# Minibinder design against a DUF1636 family protein

The target is a DUF1636 family protein from Roseibium.

Target sequence: MPVYLHLCSTCDAGRSQEDLMLMQRTFAQARLPRPVTVLTQPCMNVCSEPVTLSLQGQGLATCIFSGVQVEKDIDDLVATVRCWVEAPAGWIDNALACGRLRFCLKARVPALPEAR

Starting binder: NVTKKELEELKKIGAKGKENLAQAVINYFNWSGSPEMKKFLIKLLKELGKEDKKFKKVAKILIKYIKKSKKDYYYYYSGNSPETKKALKEVKKQ

Here is the predicted structure of the unmutated complex.
């Protein structure tokens, strides 16, 4: 099952297309345990601190980050997604490997109960 | 390990306002209650206060908050706990 990275398309500083292409290329090559689909989506109501993105996946906690600098933070973003898909139910308990994204987490919602 | 990149990022956040710095630190702390993350955050704040006198008082307030906070693994989203509200209020006075 793929997981999803949603990049906010409405509150950036005119960089959403460049950031999207960078993220899509990077995650296609990252060799993560699950396929990653990078999409854009409209405002996630945290526009005062662009760039906003979210992590969403079946059986994983949903995380919203703001203030991400996609180009500068791309390695930290890959590390964060790896931690996320490897963590039980997507709940990262130790985020030291996540680098600068440690300061960017705005919201985290636990995974839904198992649907099996 | 505290890196120059991490200290410069905290300085950028703090330049927007001491409340913004406090919120970023609280977000970090609310992310995980692990002892390793807590120790690293305290190190970061100590280095920030040493490098930039402007943030020395705010760093001390936030270190005090982190050391006295007894977080459960089921922590609240930012701003919810009485301890968090108190720390933000103290930072606002600076």

Every structure and effect on binding described here comes from computational prediction, not from measurement at the bench.

## Binder helices and the target's R102–F103 patch

Round 1 makes L10Q, which is predicted to leave the binder weaker than the starting design, our first reference. In binder helix 1, L10 rests against the target's F103. With glutamine there is no reliable bound pose, possibly because a polar amide is a poor partner for that aromatic ring.

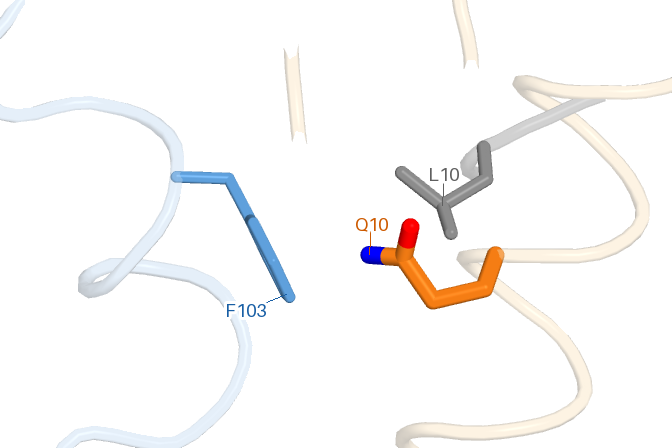
L10Q beside target F103, with the old side chain in gray, the new one in orange and the target residue in blue. The close-ups each come from a single predicted structure, whose polar contacts are dashed; the text goes by what most predictions agree on, which may be fewer bonds.

Round 2 pairs E6Q with Y28F, and the predicted effect on binding is unfavorable. Binder E6, in helix 1, forms a salt bridge with target R102. Binder Y28, in helix 2, hydrogen-bonds to R102 and lies against both it and F103. The edits remove a charge and a hydroxyl; either loss could explain why the variant cannot be placed with confidence.

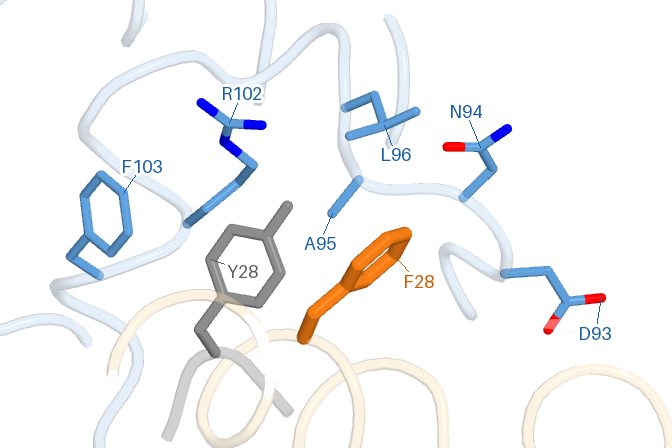
Y28F with target D93–L96, R102 and F103.

## Around the target's I92–L96 stretch

Round 3 brings in M37S and F40E, and the complex is expected to be about as stable as before. In binder helix 3, M37 covers target N94, A95 and L96, while F40 meets target L96 and R102. The serine instead hydrogen-bonds to N94, and the glutamate still touches L96. The new bond may offset the lost packing. Neither edit is kept.

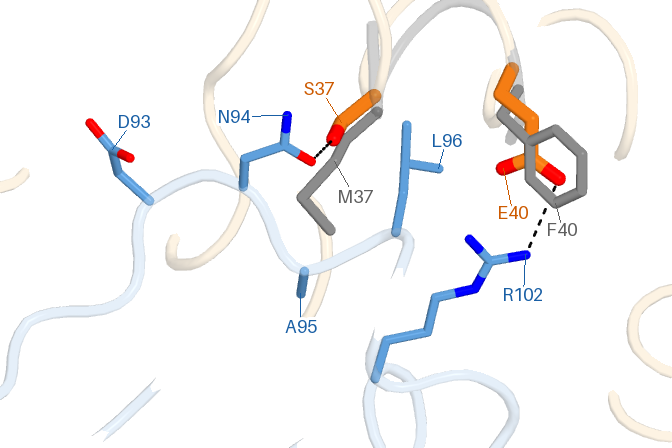
M37S and F40E with target D93–L96 and R102.

Round 4 combines A24W and Y28V, which lower the binder's predicted potency. A24, in binder helix 2, only grazes target F103, while Y28 engages both R102 and F103. No dependable pose emerges. Tryptophan may crowd the site, or valine may be too short to replace the tyrosine ring.

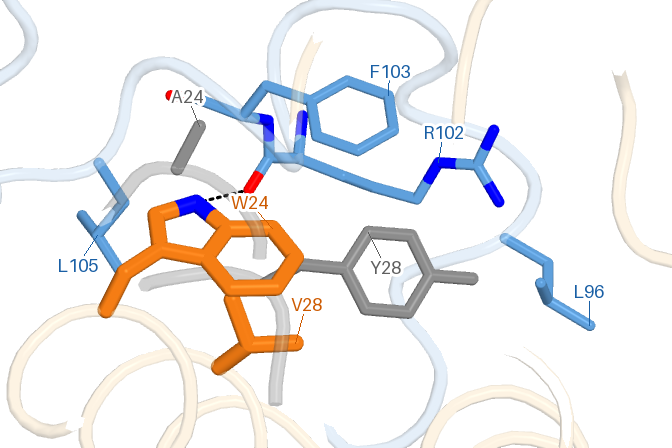
A24W and Y28V with target L96, R102, F103 and L105.

Round 5 tries S34G with M37K, and the computed effect is unfavorable. Binder loop residue S34 brushes target D93 and N94, next to the stretch that M37 covers. The variant's placement is uncertain. A charge beside A95 and L96 could be responsible, as could a looser loop.

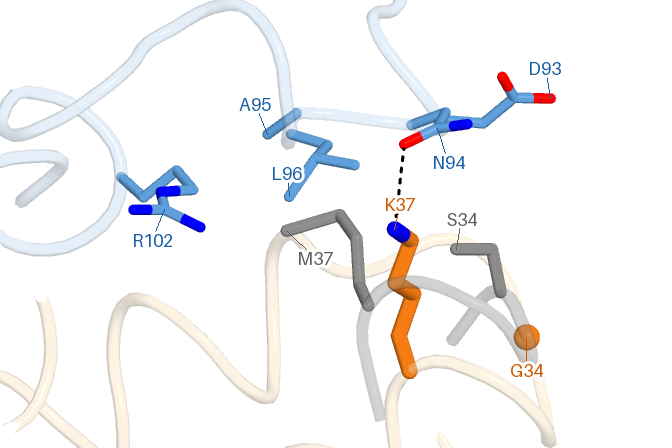
S34G and M37K with target D93–L96 and R102.

Round 6 introduces W31Y, and the modelled complex is less stable. W31, in binder helix 2, nestles among target F65, I92, A95 and L105, and its backbone hydrogen-bonds to target R108. Tyrosine yields no convincing pose, suggesting that its shape or its hydroxyl suits this nonpolar pocket poorly.

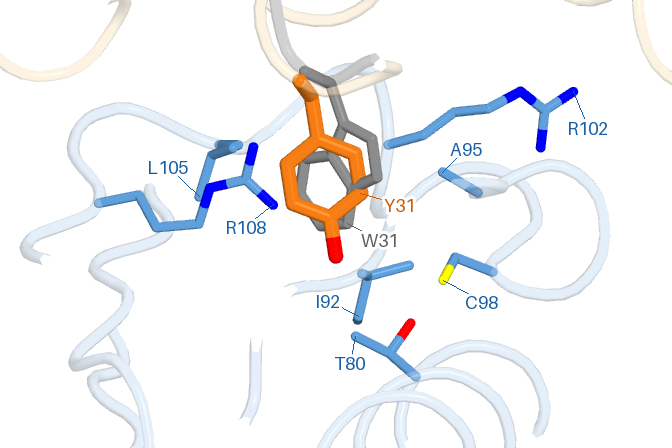
W31Y with target T80, I92, A95, C98, R102, L105 and R108.

Round 7 makes Y28E and M37L, which are predicted to weaken binding. Binder Y28 normally leans on target R102 and F103, and M37 on N94–L96, but the variant has no trustworthy placement. Glutamate might pair with arginine, yet it lacks a ring to cover F103. Leucine's branched shape may also contribute.

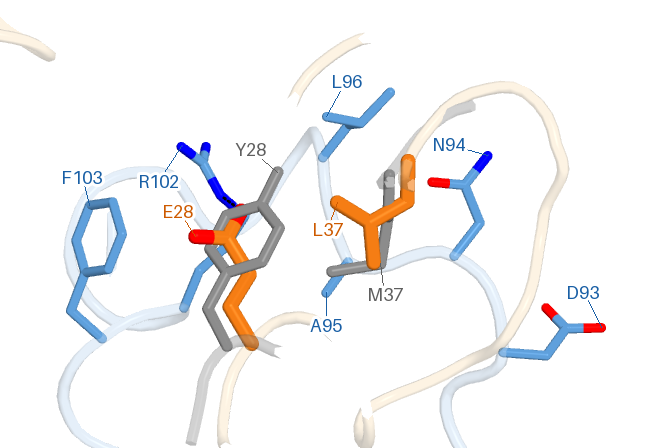
Y28E and M37L with target D93–L96, R102 and F103.

## The surroundings of target F103

Round 8 joins E9K to L10P, with an unfavorable predicted effect. In binder helix 1, E9 forms a salt bridge with target R100, and L10 contacts F103. No clear binding mode remains. Lysine would face a like charge and proline tends to break helices, so either edit could be the cause.

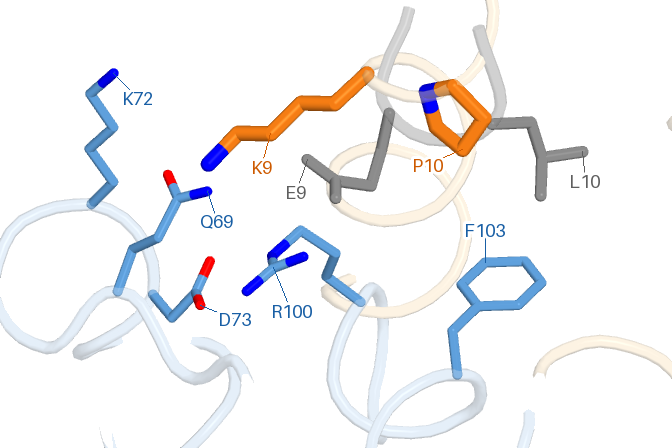
E9K and L10P laid onto the earlier design's pose, with target Q69, K72, D73, R100 and F103.

Round 9 makes A24G, and the complex is expected to be more stable, so this design becomes the reference. Glycine, like alanine, only skims target F103, but the pose shifts. Binder N27 now lies against F103 and hydrogen-bonds to its backbone, and W31 gains packing with target R108. Binder E9 gives up target R100, and F40 leaves L96. Removing the methyl group plausibly lets helix 2 settle differently.

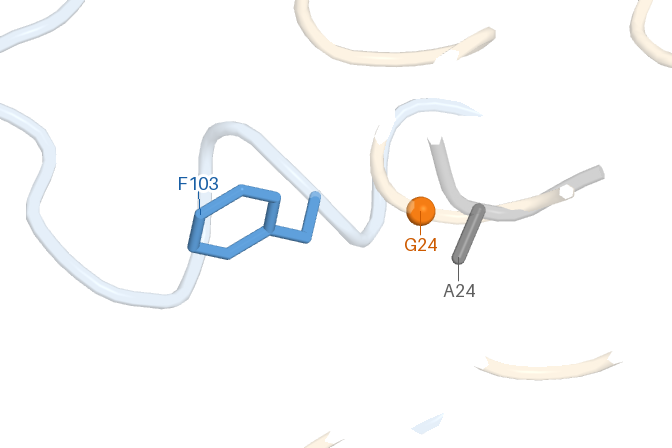
A24G beside target F103.

## Binder loops and the target's K106 strand

Round 10 adds G33S, which leaves predicted potency about level with the reference. Neither residue at this binder loop position holds a lasting target contact. Elsewhere, binder N27 gains target C104 and N30 gains L105, while Y76 loses L105 and K106, and S78 loses a backbone bond to K106. These changes may cancel out, and the edit is not kept.

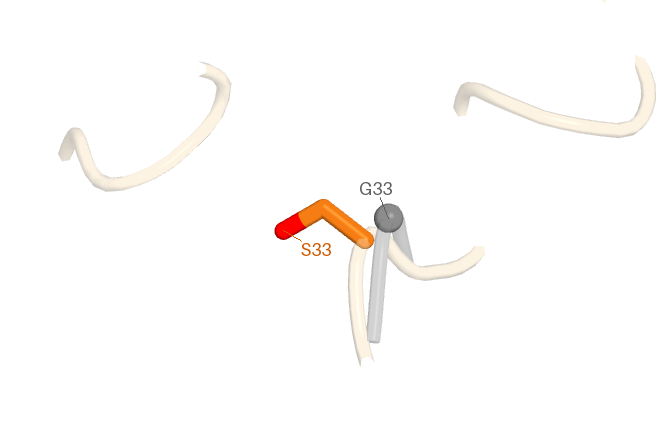
G33S, with the old binder laid onto the new pose and no target residue near enough to draw.

Round 11 couples G33S with M37S, and the modelled effect on binding is unfavorable. In the current reference, neither binder position touches the target consistently. The serines make only glancing contacts, S33 with target D93 and S37 with N94 and L96. Binder W31 gains target C98 and L101 but loses its packing with R108 and a hydrogen bond to the R102 backbone. Since G33S alone is neutral, M37S or the combination is the likely cause.

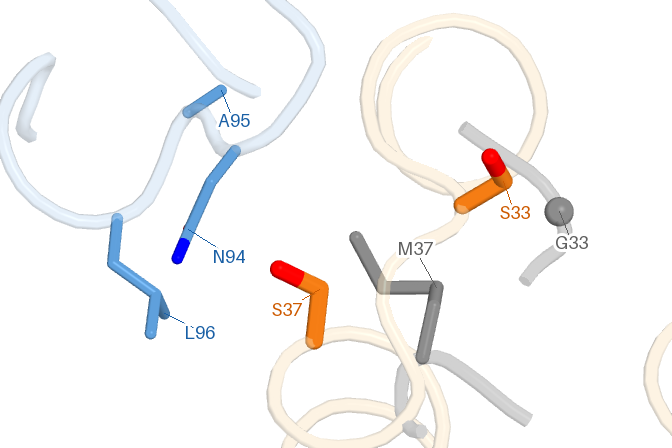
G33S and M37S with target N94, A95 and L96.

Round 12 makes S34G and G79S, and the predicted complex is far less stable. Both binder positions lie in loops with no persistent target contact, and the variant cannot be reliably positioned. The contacts do not explain the drop.

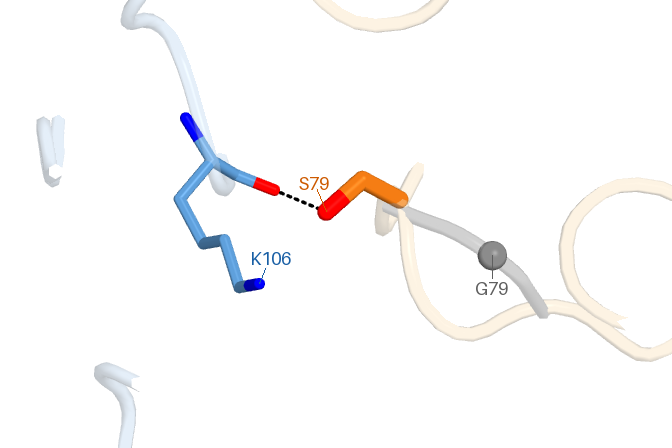
G79S beside target K106.

## The target's nonpolar surfaces

Round 13 combines E9A and I13F, which are expected to make the binder much less potent. In binder helix 1, E9 now forms a salt bridge with target R102, and I13 sits against F103. The variant finds no credible pose. Alanine removes the charge, and phenylalanine may be too bulky here, but the two effects cannot be separated.

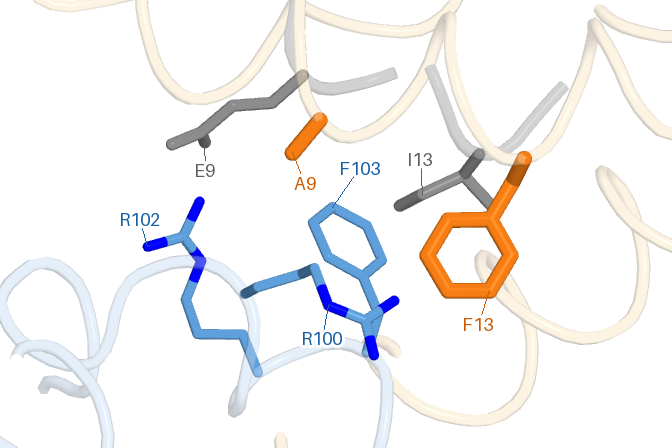
E9A and I13F with target R100, R102 and F103.

Round 14 pairs W31M with G33S; the predicted effect is favorable, and both enter the reference. Binder M31 keeps tryptophan's contacts with target F65, I92, A95 and L105 and adds C98, while giving up R102 and R108. S33 lightly touches target D93. The backbones of binder Y28 and N30 now hydrogen-bond to R102 and R108 respectively, and E9 reaches F103. G33S alone changes little, which points to methionine, perhaps helped by the serine. Its flexible, nonpolar chain may fit the pocket better than the rigid rings of tryptophan or tyrosine.

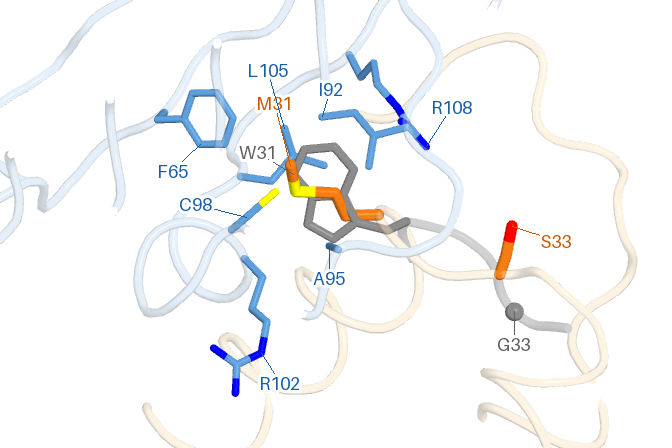
W31M and G33S with target F65, I92, A95, C98, R102, L105 and R108.

## The flanks of the interface

Round 15 returns to S34G and G79S, and the computed complex is more stable, so both are carried forward. Binder G34 grazes target D93, as serine does. S79 now lies against target K106 and hydrogen-bonds to its backbone through both main chain and side chain. Nearby, binder Y74 and Y75 gain target W91, and Y76 leaves L105 and K106 to take over V109 from Y75. The S79 bonds are a plausible reason, though neither edit is tested alone. The contrast with round 12 suggests that this pair depends on W31M, G33S or both.

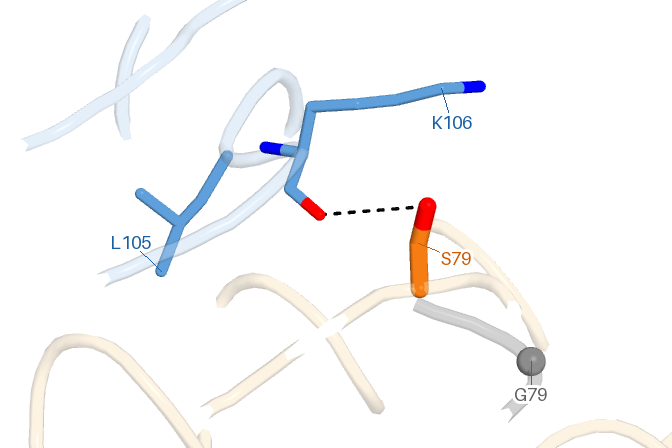
G79S with target L105 and K106.

Round 16 makes E6D and A15F in binder helix 1, and predicted binding is far weaker than for the reference. The shorter aspartate keeps the salt bridge to target R102 but loses glutamate's packing with L96. Position 15 has no regular target contact before or after. Binder S79 loses its side-chain bond to target K106, although Y28 and S33 gain bonds to R102 and D93. These modest changes do not fully explain so large a drop.

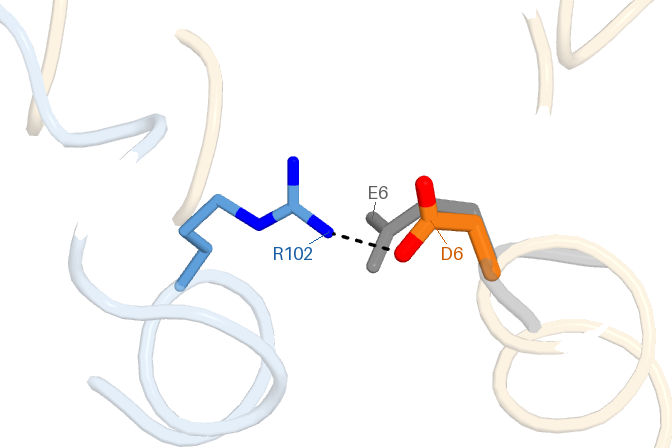
E6D beside target R102, with the old binder laid onto the new pose.

## The whole interface

The best design is the reference from round 15, carrying A24G, W31M, G33S, S34G and G79S. It is predicted to bind far better than the start, and its interface is modelled with confidence.

Final binder: NVTKKELEELKKIGAKGKENLAQGVINYFNMSSGPEMKKFLIKLLKELGKEDKKFKKVAKILIKYIKKSKKDYYYYYSSNSPETKKALKEVKKQ

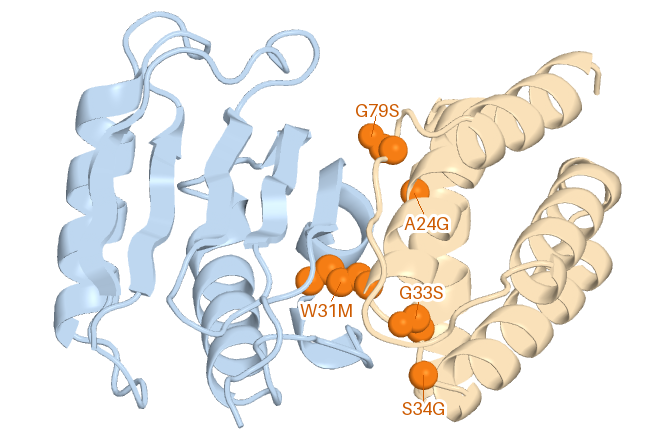
The final complex, with the target in pale blue, the binder in pale orange and side chains that differ from the start as orange spheres.

The predictions favor a binder that surrounds target F103 with E9, L10, I13, N27 and the ring of Y28, with glycine at position 24. Glutamate at binder position 6 reaches both target R102 and L96, and the N27 amide bonds to the target backbone at F103 and L105. Position 31 is best served by flexible, nonpolar methionine, set among target F65, I92, A95, C98 and L105. Binder tyrosines 74–77 cover target W91, L105, V109 and P110, while Y77 and the small, polar S79 hydrogen-bond along the target strand at R108 and K106.

The predictions disfavor glutamine at binder position 10 and tyrosine at 31. On evidence from paired edits only, they also argue against replacing Y28, E6 or E9, putting proline in helix 1, and adding bulky rings at 13, 15 or 24. The G34 and S79 pair is favored only in the design that already has M31 and S33.